Variants of a nanobody against a Fur family transcriptional regulator

Our target is a transcriptional regulator of the Fur family: MKLTKKRQQILNLIQSSDTPINAKFLKSKVDFDLSTIYRALEFLEKNNYIFSFDFENEKYYFKEENANFFICDSCKHIETVPEFSNEETEKEKSELKKRGFSLLSHLSIFKGKCNDCD

Our binder starts as this nanobody, numbered sequentially along the chain: EVQLVESGGGLVQAGGSLRLFCAASGFTVSSYEVSWLRQAPGKRREWVALIYSGDLTSYADSVKDRFTISRDNAKNTVSLQMNSLKPEDTAIYFCARHKAFNIGRANSAYDYWGQGTQVTVSS

Predicted starting complex, target first:
């Protein structure tokens, strides 16, 4: 499926970002309005170009279909956590398949406290 | 060269207000994401507020509706207005410039830091 120019701009910005990003960041980088940005995000997410999680009443977008994040409950630090091993991933896929499910993507949000915050 | 210098810290009673300033040189504050962070004794730095290059803002839940981040393009400064201060707001406050395409809250999200300014809120 060929993306419109505005949808491609939004996708490129998300793909170039080192962290999950929100619509406010995107608005600061493009010259079209928030409603157009949200429609592009909705289209991209519906078609599995990007993924998201909610945090502090905002949605954050990222490109990885398999992602693990740690969030500190005290300072709200967000950090990427190493992915599960291939063996662990294949085990979960096999178990889900036995139950009649096909795994499309994986997101883990680990919540806790930094050592310095405890 | 890029520099950030905080000022405006001090001692204030709970319920009071204080305004912090971050004077930037070597770059235009309106072209970057800039955050305030704070570090209380014995704790790691925590993110407080961010102003995007397009004047939108984001706040940590703990300071939302009490703090206001703003920018003065003529003076090339970012400010943090802190109202309804609590003893829990006691910390060294830092301003930091985000790396391009990074709105993370980890220390690695920033390429330049100020020296910090102390805010002490007495009960």
């Amino acid at each position: 499926m060929k993306l419109t120019k505005k949808r491609q701009q939004i996708l490129n910005l998300i793909q170039s970002s080192d962290t999950p990003i929100n619509a406010k960041f995107l608005k600061s980088k493009v010259d079209f309005d928030l409603s157009t940005i949200y429609r592009a995000l909705e289209f991209l997410e519906k078609n599995n170009y990007i993924f998201s999680f909610d945090f502090e009443n905002e949605k954050y977008y990222f490109k990885e279909e398999n992602a693990n994040f740690f969030i500190c409950d005290s300072c709200k630090h967000i950090e990427t956590v190493p992915e599960f091993s291939n063996e662990e991933t294949e085990k979960e896929k096999s178990e889900l398949k036995k139950r009649g499910f096909s795994l499309l993507s994986h997101l883990s949000i680990f919540k806790g406290k930094c050592n310095d915050c405890d | 060269e890029v520099q950030l210098v905080e000022s405006g810290g001090g001692l204030v009673q709970a319920g009071g207000s204080l305004r912090l300033f971050c004077a930037a040189s070597g770059f235009t504050v309106s072209s970057y994401e800039v955050s305030w962070l704070r570090q209380a004794p014995g704790k790691r730095r925590e993110w407080v507020a961010l102003i995007y290059s397009g004047d939108l803002t984001s706040y940590a839940d703990s300071v939302k509706d009490r703090f206001t981040i703003s920018r003065d393009n003529a003076k090339n400064t970012v400010s943090l207005q802190m109202n309804s201060l609590k003893p829990e707001d006691t910390a060294i406050y830092f301003c930091a410039r985000h790396k391009a395409f990074n709105i993370g809250r980890a220390n690695s999200a920033y390429d330049y830091w100020g020296q910090g300014t102390q805010v002490t809120v007495s009960s």

Every structure and binding effect I describe comes from computation rather than measurement.

We begin with S31N, which in the model renders the binder stickier toward the target. In CDR1, S31 has no lasting contact, while asparagine just grazes target K29, and binder E46 loses its contact with target C75. That hardly explains the gain, but this variant becomes the parent sequence.

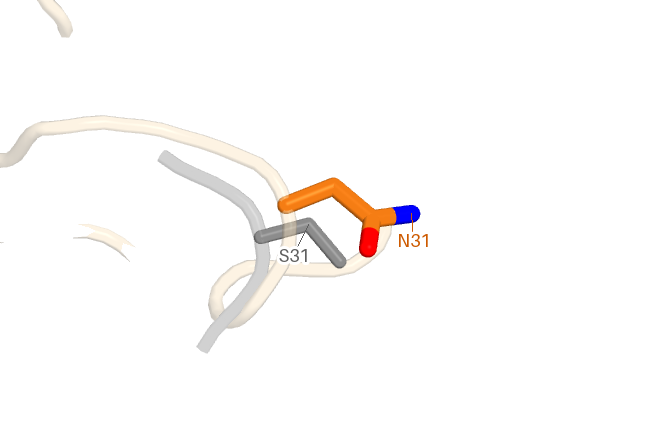
S31N, with the old side chain gray and the new one orange; target residues, otherwise blue, are too distant to draw. Here and below, any dashes link polar atoms that lie close in one sampled model; the text goes by what most predictions agree on, which may be fewer bonds.

Next is N102E, whose predicted binding is far weaker than the parent sequence's. In CDR3, N102 rests against target T19, but with glutamate no reliable complex emerges. Perhaps this spot tolerates a negative charge poorly.

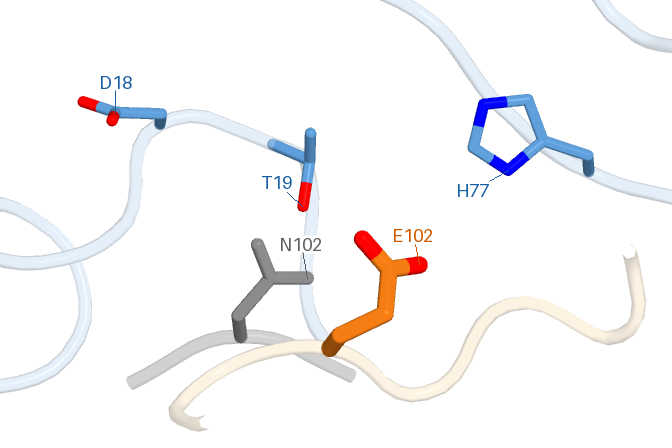
N102E beside target D18, T19 and H77.

Modelling Y52R+F101Y suggests much poorer binding. Y52, in CDR2, hydrogen-bonds to target N22 and lies against K24 and F25. F101, in CDR3, nestles among target L13, S16, S17 and F25. The variant has no dependable placement, and I can't divide the blame between its mutations.

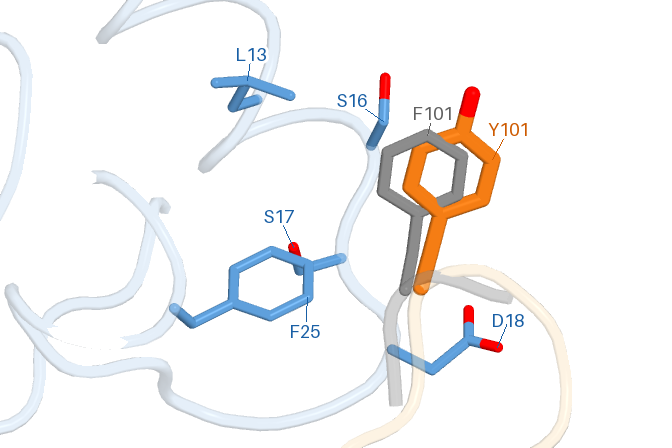
F101Y laid onto the parent's pose, with target L13, S16, S17, D18 and F25.

The F101W variant, built from the same parent sequence, is predicted to be the weaker binder. Tryptophan keeps target L13 and F25 and the backbone hydrogen bond with D18, but loses S16 and S17. The larger ring seems to fit less snugly.

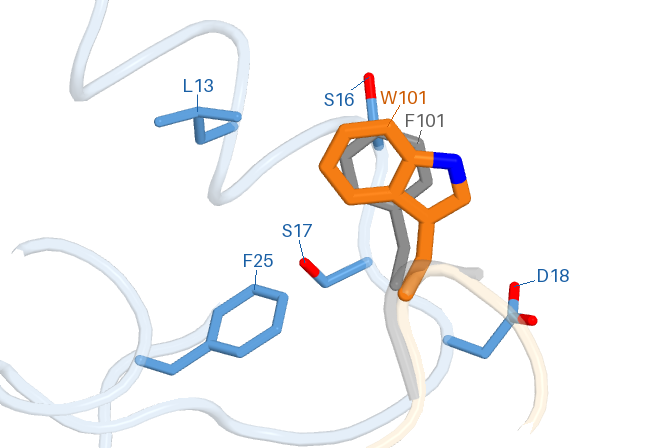
F101W among target L13, S16, S17, D18 and F25.

With E33M, computed affinity decreases. In CDR1, E33 forms a salt bridge with target K29 and a hydrogen bond to S28. Uncharged methionine keeps only the packing against target F25, so the carboxylate's polar contacts probably matter.

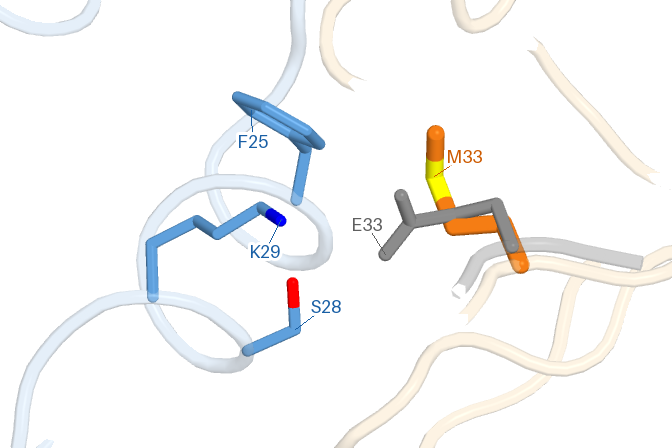
E33M with target F25, S28 and K29.

I'd call I103L a predicted loser for binding. In CDR3, I103 touches target I21 and F25, and its backbone hydrogen-bonds to T19. Leucine retains only F25, and the binder shifts, breaking the bond from its F101 to target D18 and the salt bridge from its R105 to target E56. The two side chains are the same size, so where they branch seems to count.

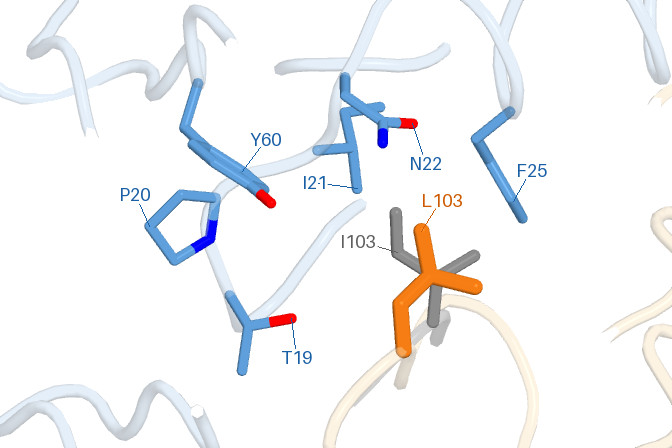
I103L with target T19, P20, I21, N22, F25 and Y60.

In the model, S53Y+I103L makes the binder far less sticky. S53, in CDR2, hydrogen-bonds to the backbone of target S28, and the variant finds no convincing pose. Since I103L alone costs less, tyrosine likely adds harm by removing that small, well-placed hydrogen-bond donor.

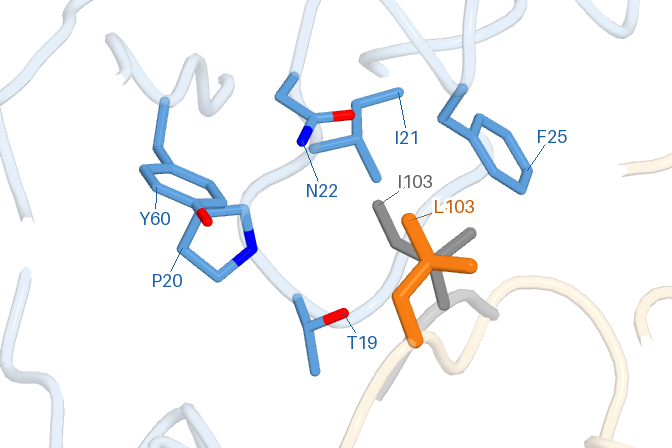
I103L from S53Y+I103L, with target T19 through N22, F25 and Y60.

For N102P, predicted binding is far weaker than the parent sequence's. No trustworthy structure shows what becomes of the contact with target T19. Proline removes the side-chain amide and constrains the backbone, either of which could disturb CDR3.

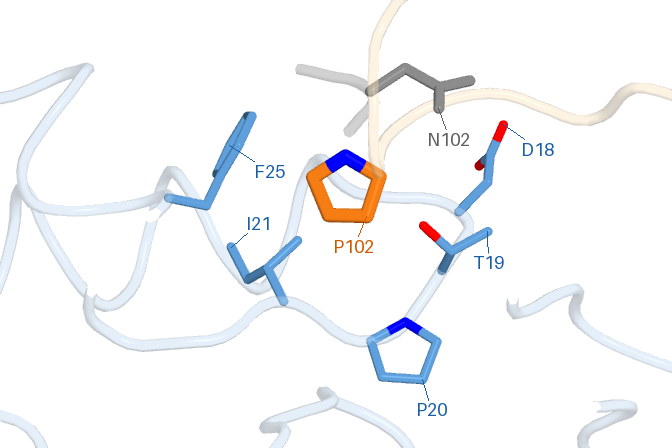
N102P near target D18, T19, P20, I21 and F25.

The calculation for A106L suggests much poorer binding. This CDR3 alanine only brushes target H77 and E79, yet leucine leaves the binding mode uncertain. I suspect there is little spare room.

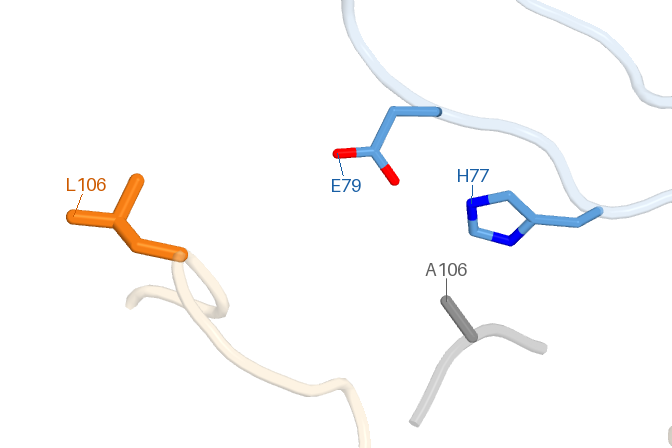
A106L laid onto the parent's pose, beside target H77 and E79.

Built from the parent sequence, S58R+N102S is predicted to be much the weaker binder. S58, in CDR2, lightly touches target N22 and K24, while binder N102 meets target T19. Arginine might repel that lysine, but with two mutations and no reliable pose, this is conjecture.

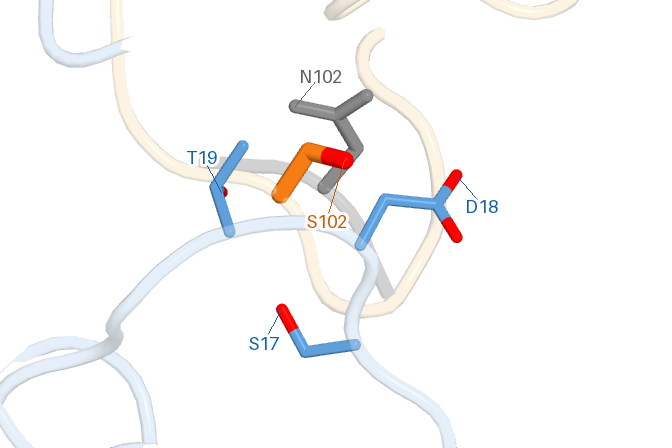
N102S from S58R+N102S, with target S17, D18 and T19.

With N102S alone, computed affinity decreases. Serine scarcely reaches target T19, and backbone hydrogen bonds vanish from binder F101 to target D18 and from binder I103 to target T19. The loss is smaller than the pair's, implying that S58R adds harm there.

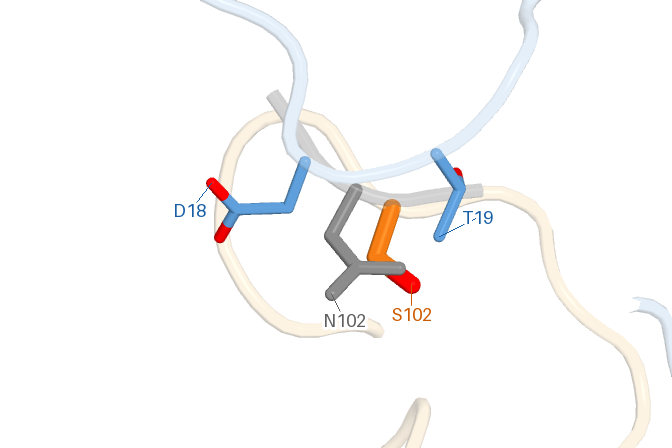
N102S beside target D18 and T19.

I'd call N102Q about neutral for predicted binding. Glutamine also just skims target T19 and loses those same two bonds. But binder F101 gains a backbone hydrogen bond to target T19, binder R105 gains one to target H77, and binder I103 meets target N22. These may compensate, and the parent sequence keeps N102.

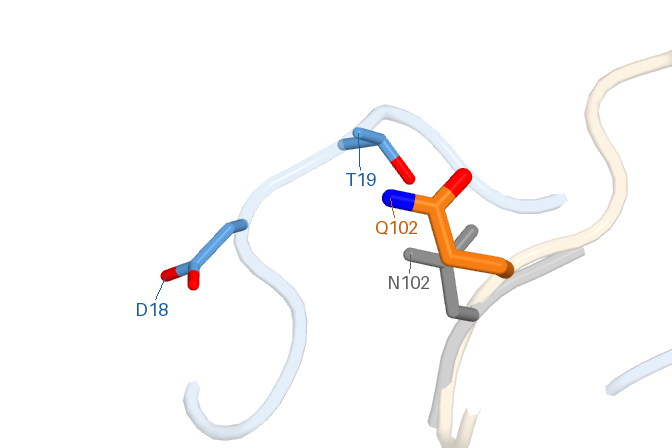
N102Q beside target D18 and T19.

S53G renders the modelled binder far less sticky. Glycine lacks the hydroxyl that can bond to the backbone of target S28, and no clear pose results. Losing that bond, loosening CDR2, or both could be responsible.

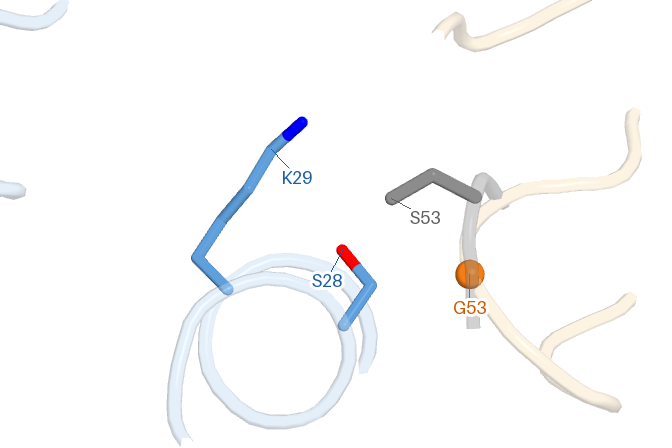
S53G laid onto the parent's pose, with target S28 and K29.

Now take Y52S, whose predicted binding falls far below the parent sequence's. The complex is uncertain, but serine is presumably too short to cover target K24 and F25 or to reach N22 as tyrosine does.

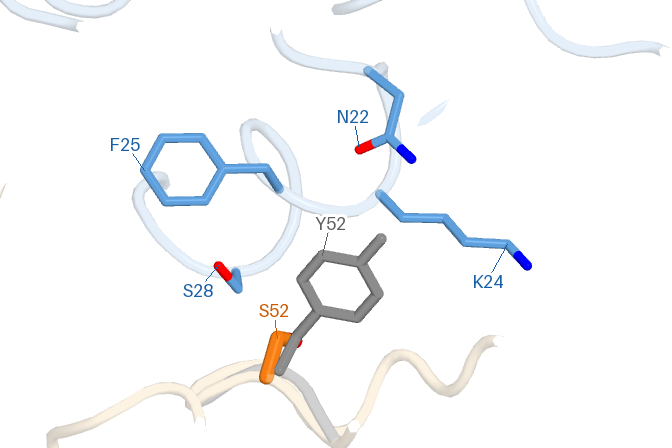
Y52S laid onto the parent's pose, with target N22, K24, F25 and S28.

Modelling K99P+F101W points to much poorer binding, with no dependable pose. Binder K99 has no persistent target contact, yet the pair fares worse than F101W alone. Proline may distort CDR3, which presents position 101 to target L13 and F25.

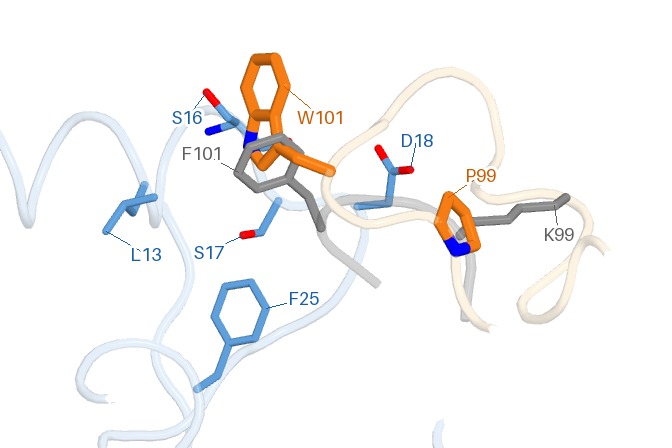
K99P+F101W laid onto the parent's pose, with target L13, S16, S17, D18 and F25.

Made from the parent sequence, Y52H is expected to be by far the weaker binder. Histidine keeps an aromatic ring but yields no credible complex. Smaller and more polar, it probably can't both cover target K24 and F25 and hydrogen-bond to N22.

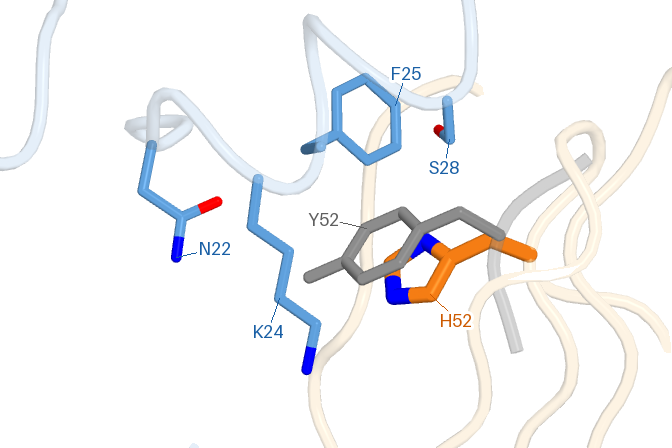
Y52H with target N22, K24, F25 and S28.

With S58D, computed affinity increases. Where serine only grazes target N22 and K24, aspartate forms a salt bridge with K24, the likely source of the gain. CDR3 adjusts too: binder R105 trades its salt bridge with target E56 for hydrogen bonds to C75 and H77, and binder I103 trades its bond to target T19 for packing against N22. S58D joins S31N in the parent sequence.

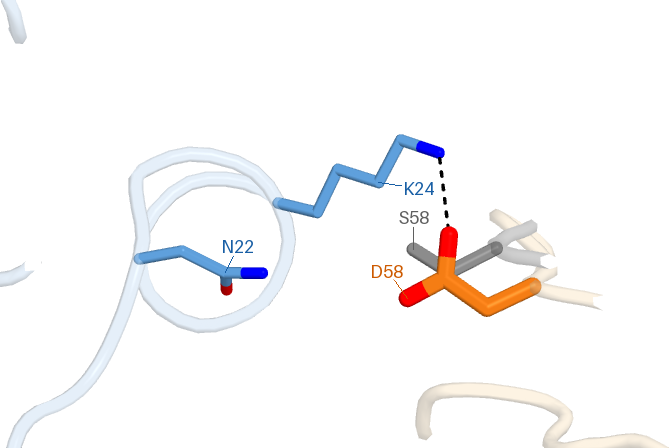
S58D beside target N22 and K24.

I'd call L56D+N107S a predicted winner over that new parent sequence. In CDR2, L56 lies against target K24 and K27, while aspartate keeps the first contact and forms a salt bridge with K27. In CDR3, N107 hardly meets target D116, whereas serine hydrogen-bonds to it through both backbone and side chain. The binder's framework R44 also gains a hydrogen bond to the backbone of target D118. Neither mutation is tested alone, so I can't assign the credit, and both are kept.

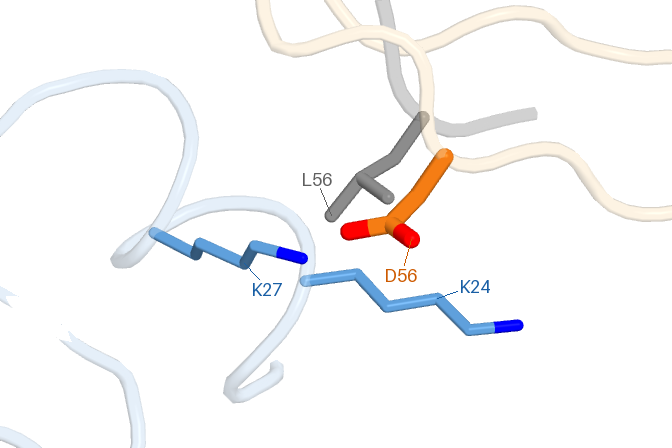
L56D from L56D+N107S, with target K24 and K27.

The best design overall is S31N+L56D+S58D+N107S, with a confidently modelled interface and far better predicted binding than the start: EVQLVESGGGLVQAGGSLRLFCAASGFTVSNYEVSWLRQAPGKRREWVALIYSGDDTDYADSVKDRFTISRDNAKNTVSLQMNSLKPEDTAIYFCARHKAFNIGRASSAYDYWGQGTQVTVSS

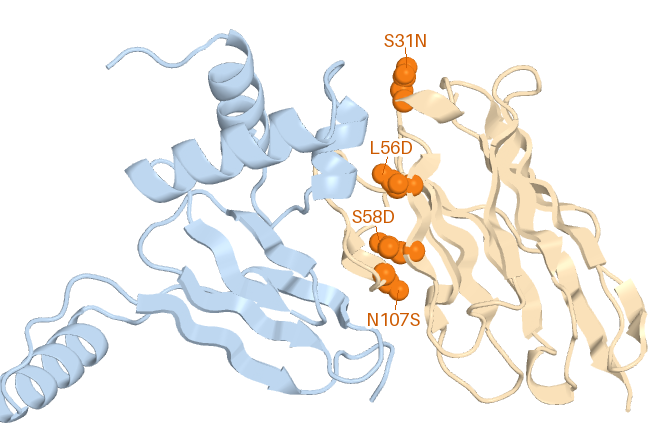
The final complex, target pale blue and binder pale orange, with the side chains of S31N+L56D+S58D+N107S as orange spheres.

So what does this target want? The predictions favor closely fitted side chains around target F25: tyrosine at binder position 52, phenylalanine at 101 and isoleucine at 103. They favor acidic residues facing the lysines of that same target helix, with binder E33, D56 and D58 paired to target K29, K27 and K24, respectively. They also favor serine at binder 53 for target S28, an amide at binder 102 near target T19 and, for unclear reasons, asparagine at binder 31. Small residues, binder A106 and S107, sit against target H77 and D116, though S107 and D56 are supported only as a pair.

In the binder, the predictions argue against even conservative swaps like Y52H, F101W and I103L, against added bulk at 106, glycine or tyrosine at 53, and glutamate, proline or serine at 102, and probably against proline at 99 or a positive charge at 58.